Designing a minibinder for a Nostocales heptose phosphatase

The surface this binder covers on D,D-heptose 1,7-bisphosphate phosphatase from Nostocales lies mostly near the enzyme's C-terminus. There a helix and neighboring strands present aromatic and aliphatic side chains, with acidic residues alongside.

Target sequence: MSKFLFCDIDGTLTQTISGNAFKQDSTDVKVIECADKAIAYFASQGYKIIGISNQGGIEKRFKSLETTIEEMRYTLQILPQLNVIYFCPDFAGTKCYCVTREEEKVHNFGAFFPEYQGFFRKPSSGMIDLALHVSGEVSVETWMVGDRTEDEGCAINAGINFVWADIWREIYGTAK

Starting 63-residue minibinder: QIRKLLKEYGIDLSESELFPLEVVDKEEKTWMLRVEFGDKEYEVIFRREKDGKITIDRVEEIR

Predicted complex (target, then binder):
Amino acid sequence: MSKFLFCDIDGTLTQTISGNAFKQDSTDVKVIECADKAIAYFASQGYKIIGISNQGGIEKRFKSLETTIEEMRYTLQILPQLNVIYFCPDFAGTKCYCVTREEEKVHNFGAFFPEYQGFFRKPSSGMIDLALHVSGEVSVETWMVGDRTEDEGCAINAGINFVWADIWREIYGTAK
Amino acid sequence: QIRKLLKEYGIDLSESELFPLEVVDKEEKTWMLRVEFGDKEYEVIFRREKDGKITIDRVEEIR
């Protein structure tokens, strides 16, 4: 049995170094103050930490899929307690990519799960549902942390607990 | 926000032992935070208002 913490990425765990709303390259990423400590606290309590991100900029052609994968790999490097990142590149919610620290080829993992297609983009819960399904574990406590209403909606649709990123970072970012 | 509010109750969150949150009411956006500070244990019930502001509903010493 396992505990899970699902985390939004942009605006919850990370932000741009440049200060721009859009990343300048795959390493224009820094950890938001206290987010690393908050993740470390939940990891210490036995939570598996999984990233869940909408990446509609890929469909809008503001960034490439390859650049986004590199960005997510870099995000995993700078947040060592983060186990894996799932992201959805399209507004219709038909695709779901899974990024790990392993040097395996990254692909539309969601193609193997037609029952979730159309539901991958938050506020739909398809990425969370898929992550729980492939874990093969019975979840005894599951949380979502995020900074946008679609994150809250995702938690509601998944039937899991939700907390706002700013409160979460404030509470657990100074715990000793 | 919550750190300042708890200091008004005599609780220094940065010097406290914390526990994972519990959801009290999803519709009212209300959570419970258990805190150990100064050899005492507290149950903090707080909510997030529609404007995003944090309000403490109560702080109860339980041990």

The binder's Leu21 and Trp31 rest against target Trp143 and Val163, its N-terminus meets target Glu170, and its Lys29 and Arg48 pair with target Glu152 and Asp166, respectively. All structures and binding effects here are computed predictions, not measurements. Each design is built on and compared with the parent sequence, meaning the best one so far.

1. What does L18F+F19Q+K26R do to the starting binder? Result: It ranks far worse. In the parent sequence, loop residue Leu18 lies against target Ile171, Tyr172 and Ala175, Phe19 hydrogen-bonds through its backbone to that tyrosine, and Lys26 only grazes the target. The new binder cannot be placed reliably, so the cause is unresolved.

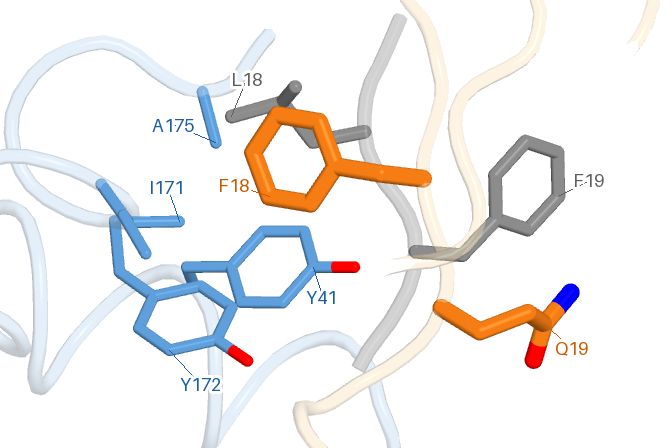
L18F+F19Q beside target Tyr41, Ile171, Tyr172 and Ala175, with old side chains gray, new ones orange and target residues blue. In every panel, a dashed line is a polar contact in that particular model; the text follows the consensus of the predictions, so the two can differ.

2. How does I2L+L18P fare? Result: Predicted binding is improved, and this becomes the parent sequence. In the binder's helix, Leu2 retains target Ile171 and the backbone bond to Glu170. Pro18 preserves the leucine's contacts, while binder Ser16 gains a backbone hydrogen bond with target Lys176. Proline may stiffen the loop in a useful shape, though neither replacement is tested alone.

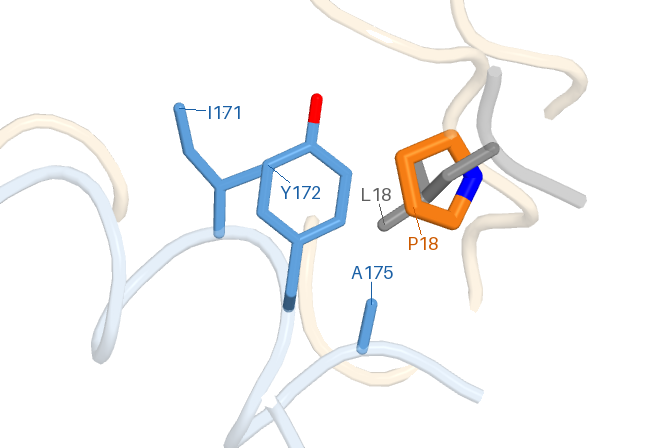
L18P beside target Ile171, Tyr172 and Ala175.

3. What happens with Q1M+E22K+K29R? Result: The design ranks better, and all three replacements carry forward. Met1 settles against target Asp166, whereas glutamine only brushed Glu170. On the binder's strands, Arg29 maintains the salt bridge to target Glu152 and position 22 stays marginal. Binder Arg3 also gains packing against target Glu170, so a snugger N-terminus may contribute.

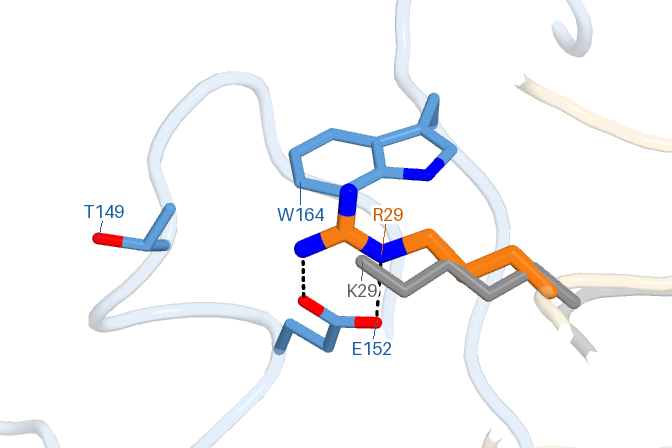
K29R beside target Thr149, Glu152 and Trp164.

4. Does P18W+F19V+P20F shift the prediction? Result: Predicted binding is essentially unchanged, and the parent sequence stays. Neither new aromatic residue in this loop engages the target steadily, and binder Ser14 and Leu21 lose backbone bonds to it. Val19 now lies against target Ile171 and Tyr172, which may offset the losses.

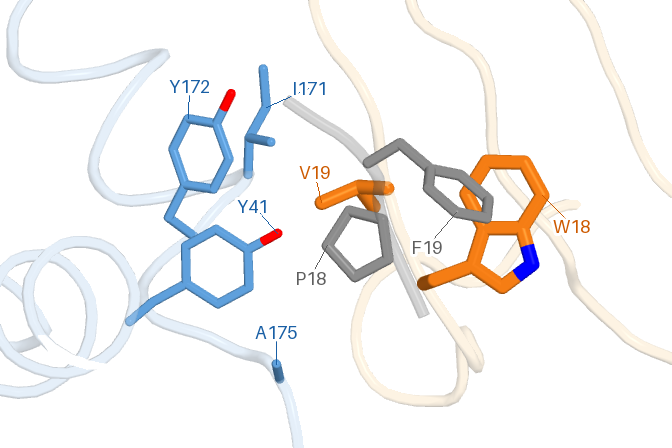
P18W+F19V beside target Tyr41, Ile171, Tyr172 and Ala175.

5. Where does K26A+W31Y land? Result: It comes out behind in the prediction. Ala26 gives up the loop lysine's hydrogen bond to the backbone of target Ile160. On the second strand, Tyr31 preserves most of tryptophan's contacts, but its smaller ring misses target Trp164. Either loss could matter.

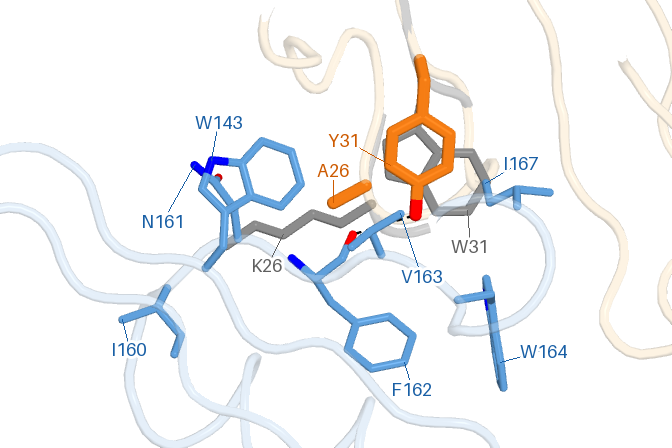
K26A+W31Y with target residues including Trp143, Ile160, Phe162 and Trp164.

6. What is the effect of E49M+K53N? Result: The design ranks about the same and is not kept. Neither strand position has a lasting target contact before or after. Binder Met1 picks up a backbone bond to target Glu170, without evident benefit.

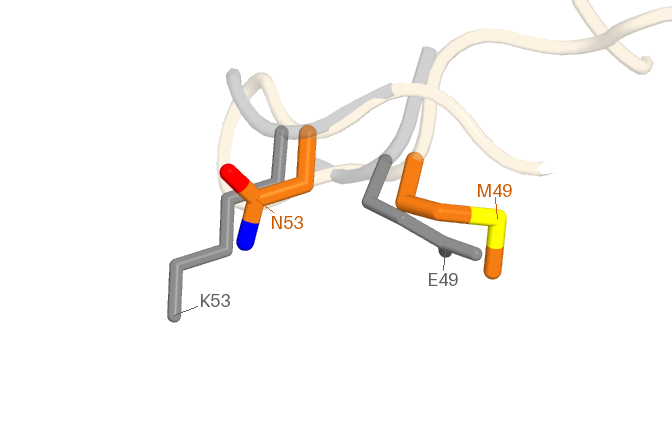
E49M+K53N, with no target residue close enough to draw.

7. How does R3Y+E17D+L33F compare? Result: Predicted binding is weaker. Tyr3 in the helix lacks arginine's hydrogen bond to target Thr174, and loop residue Asp17 merely skims target Lys176. Strand residue Phe33 still meets target Ile171, but binder Leu21 no longer does, suggesting that the larger ring crowds this patch.

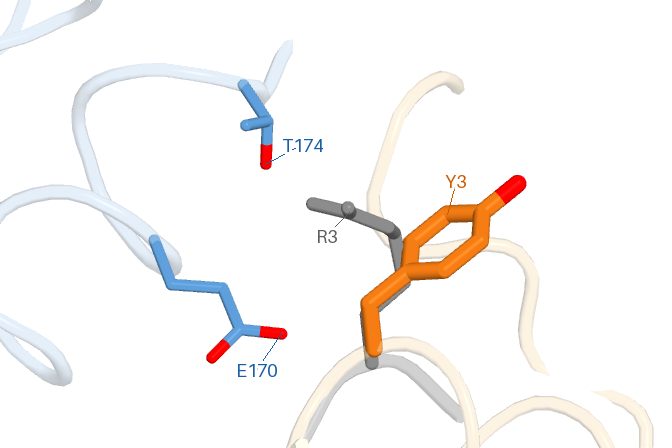
R3Y beside target Glu170 and Thr174.

8. What follows from K26S+F46W? Result: The pair is predicted to impair binding. Ser26 loses the bond to target Ile160. On the third strand, Trp46 reaches target Ile171 as well as Ile167, but binder Leu21 loses Ile171, and binder Ser14 and Pro18 lose backbone bonds. The added bulk may displace that loop.

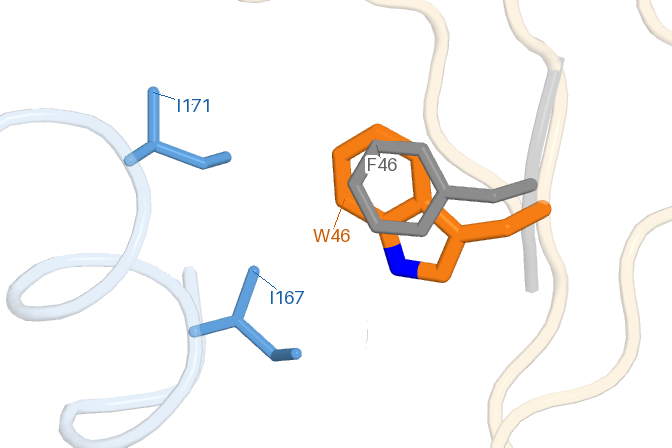
F46W beside target Ile167 and Ile171.

9. What does M1Y+F19V+R48I bring? Result: Predicted binding is sharply reduced, and no dependable complex emerges. In the parent sequence, strand residue Arg48 lies along target Trp164 and Ile167 and forms a salt bridge with Asp166, which binder Met1 also contacts. Isoleucine cannot supply that charge, a plausible cause, though the other replacements may contribute.

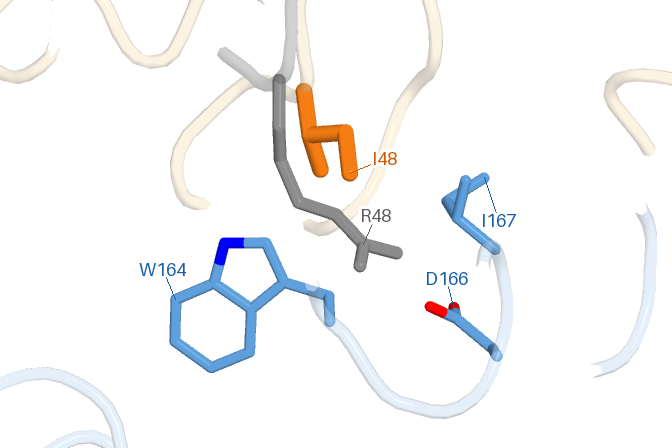
R48I beside target Trp164, Asp166 and Ile167.

10. How does the prediction respond to L21M+K22R+L33R? Result: This design falls far behind, with its placement on the target uncertain. Binder Leu21 and Leu33 normally share target Ile171, while Lys22 is peripheral. Arginine at 33 would bring a charge into a hydrophobic contact, which is probably costly.

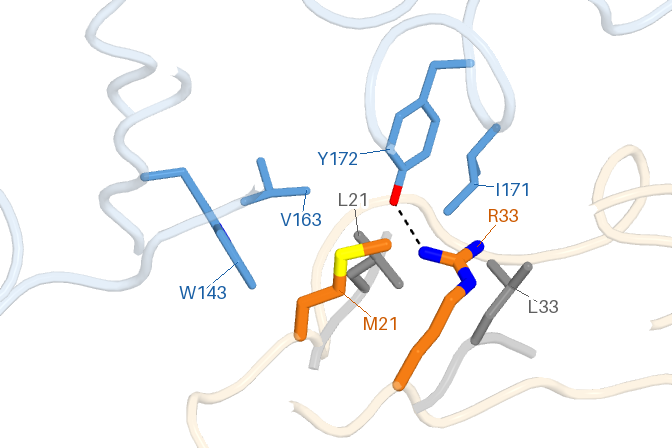
L21M+L33R beside target Trp143, Val163, Ile171 and Tyr172.

11. Where does S16T+P18A+R48T rank? Result: Far worse, and the binder finds no convincing position. Ser16 and Pro18 normally hold a binder loop against the target's C-terminal end. Alanine may loosen that loop, while threonine at 48 cannot reproduce the salt bridge to target Asp166.

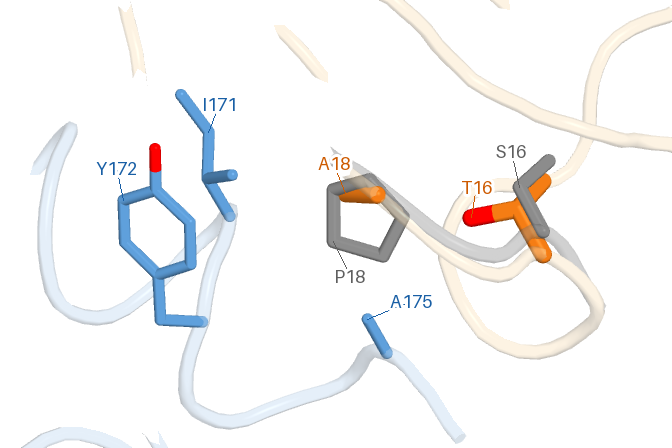
S16T+P18A beside target Ile171, Tyr172 and Ala175.

12. What comes of F19H+P20A+F46L? Result: Predicted binding is much weaker. His19 trades a backbone bond to target Tyr172 for packing and a hydrogen bond at Ile171, and Ala20 stays marginal. Leu46 hardly reaches target Ile167, which phenylalanine covered, and binder Ser14 and Ser16 both release target Lys176. These losses appear to outweigh the new contacts.

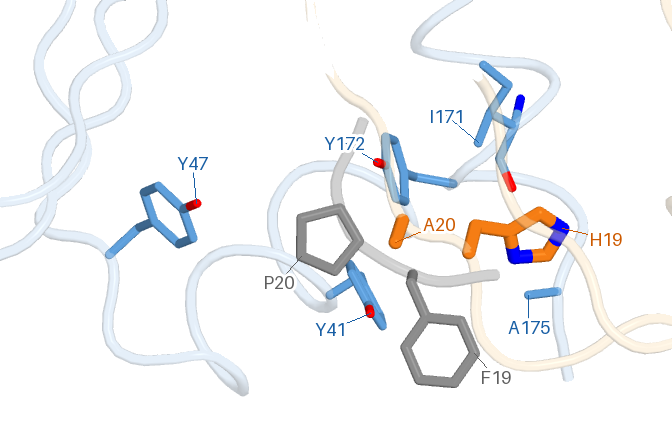
F19H+P20A with target residues including Tyr41, Ile171 and Tyr172.

13. What about L13F+F19Y? Result: It ranks far below the parent sequence. Loop residue Phe13 gains contact with target Ile171 as binder Pro18 loses it. Tyr19 drops the backbone bond to target Tyr172, and the binder's serine bonds to target Lys176 disappear. The larger side chains may push the loop out of register.

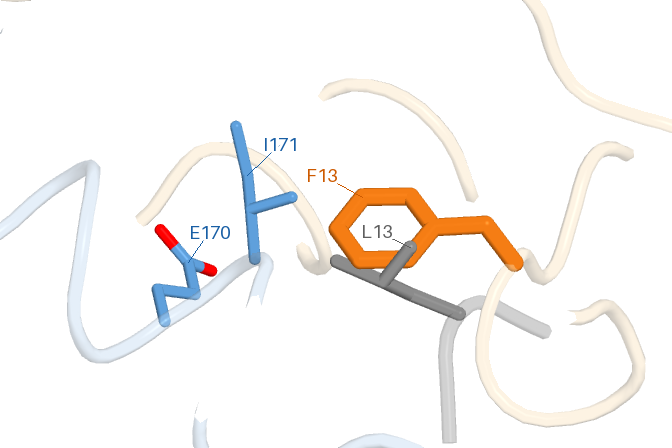
L13F beside target Glu170 and Ile171.

14. How does R3K+E17I+R63N perform? Result: It comes out ahead in the prediction and becomes the parent sequence. Lys3 keeps arginine's backbone bond and packing with target Glu170 but loses the hydrogen bond to Thr174. Loop position 17 and terminal position 63 have no persistent target contact either way. The contacts do not explain the gain.

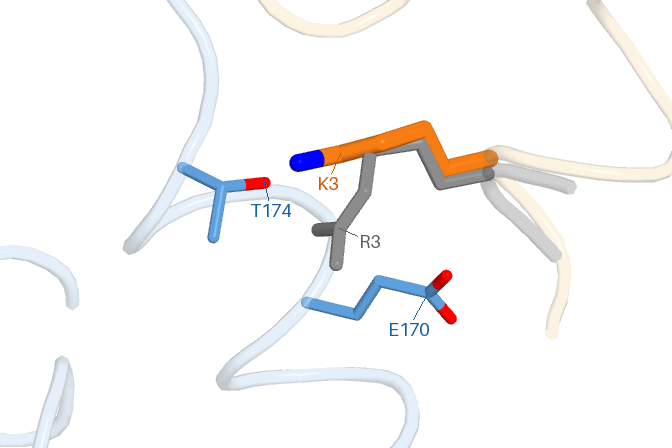
R3K beside target Glu170 and Thr174.

15. What changes with M1I+K26E+R29H? Result: Predicted binding is greatly reduced. Ile1 loses the backbone bond to target Glu170, Glu26 loses the bond to target Ile160, and His29 offers target Glu152 a hydrogen bond in place of a salt bridge. A more negative binder may suit this acidic neighborhood poorly.

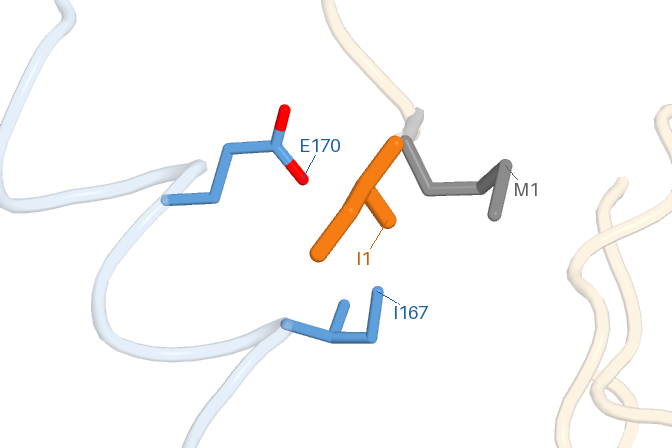
M1I beside target Ile167 and Glu170.

16. How does P18S+L21F+R48A turn out? Result: It is predicted to impair binding severely, leaving no trustworthy bound structure. Serine removes the loop's proline ring, phenylalanine enlarges a side chain nestled among the target's hydrophobic residues, and alanine removes the charge facing target Asp166. Their separate effects are unknown.

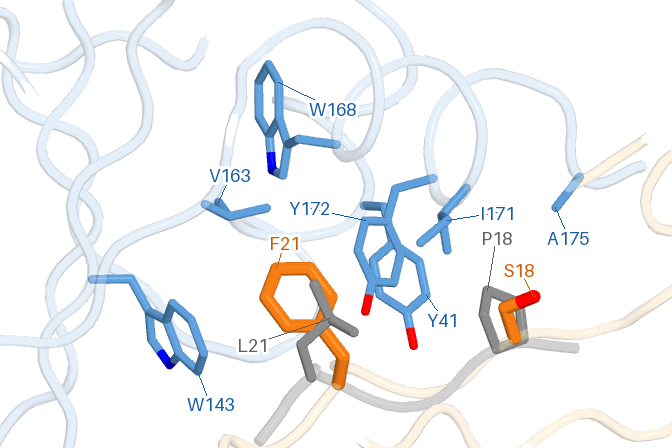
P18S+L21F with target residues including Tyr41, Trp143, Ile171 and Tyr172.

17. Does V23T+R29H alter the ranking? Result: It is roughly level with the parent sequence, which is retained. On the first strand, Thr23 exchanges valine's packing against target Trp143 and Asn161 for a hydrogen bond to Asn161. His29 again hydrogen-bonds to target Glu152. This tolerance suggests that design 15 suffers mainly from its other replacements.

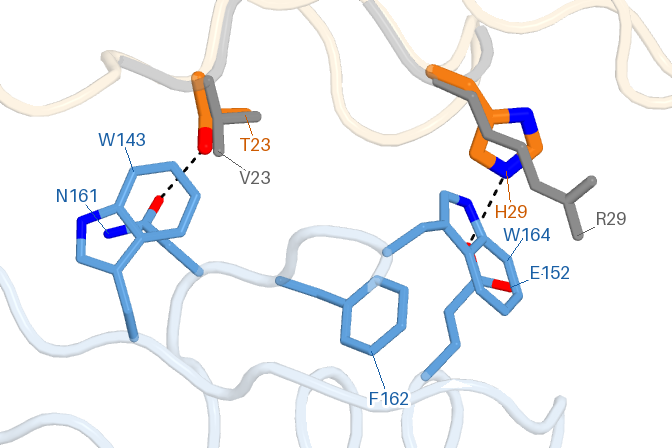
V23T+R29H with target residues including Trp143, Glu152 and Asn161.

18. What does L21M+F46I do? Result: The design ranks worse. Met21 reproduces leucine's contacts, but Ile46 loses target Ile167 and only brushes Ile171. Binder Lys26 also lets go of target Ile160. As in design 12, a smaller aliphatic side chain seems a poor substitute for the ring at 46.

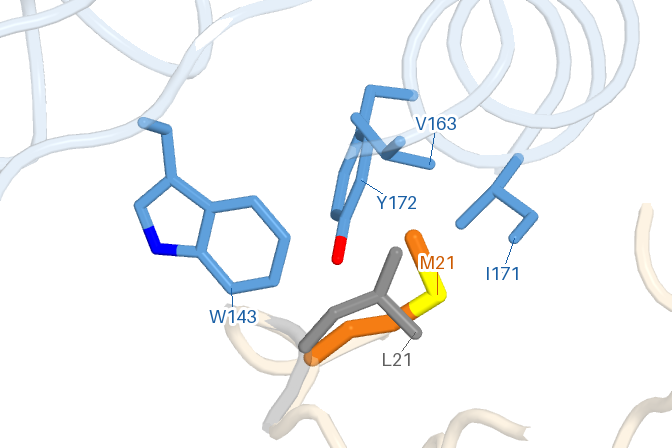
L21M beside target Trp143, Val163, Ile171 and Tyr172.

19. How does L13V+V23L+R48I fare? Result: It trails far behind in the prediction, with no reliable binding arrangement. Binder Leu13 is normally peripheral, and Val23 rests on target Trp143 and Asn161. Every design that replaces Arg48 ends this way, which implicates its contacts, although it never changes alone.

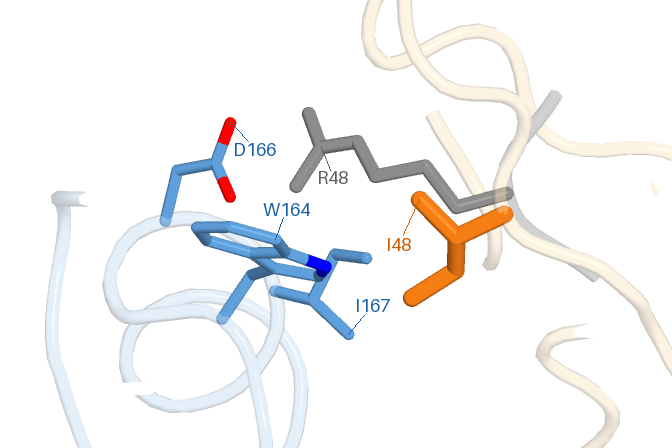
R48I beside target Trp164, Asp166 and Ile167.

Design 14 is the best overall, carrying Q1M+I2L+R3K+E17I+L18P+E22K+K29R+R63N. It ranks far better than the start, and its interface is predicted with confidence.

Final sequence: MLKKLLKEYGIDLSESIPFPLKVVDKEERTWMLRVEFGDKEYEVIFRREKDGKITIDRVEEIN

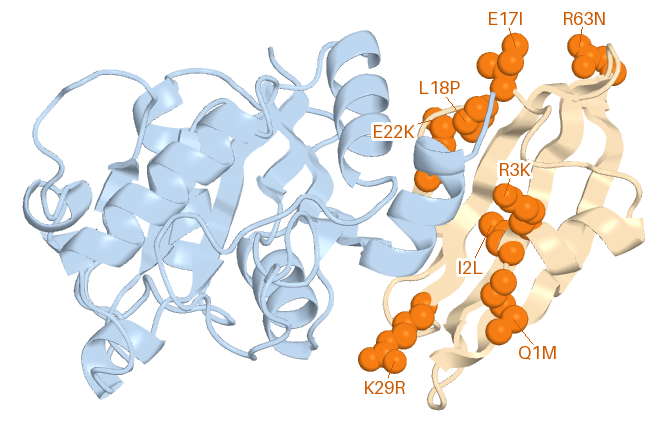
The final complex, with the target pale blue, the binder pale orange and side chains that differ from the start as orange spheres.

The predictions favor closely fitted hydrophobic side chains over target Trp143, Val163, Trp164, Ile167, Ile171 and Tyr172. The binder supplies Leu21 and Trp31, supported by Leu2, Leu33, Phe46 and Ile54, and its Trp31 also hydrogen-bonds to the backbone of target Phe162. Arginine appears especially valuable at binder position 48, where it combines packing with a salt bridge to target Asp166.

Around this core, the favored designs hold target Glu170 with their N-terminal backbone, and target Tyr41, Tyr172 and Lys176 with the backbone of the Pro18 loop. They retain Lys26 for the backbone of target Ile160, while threonine at 23 and histidine at 29 are tolerated together. Since the replacements come in groups, the cautions are inferences: the predictions discourage replacing binder Arg48 or Lys26, resizing Phe46, adding bulk or charge at 33, and making loop changes that detach both Ser14 and Ser16 from target Lys176.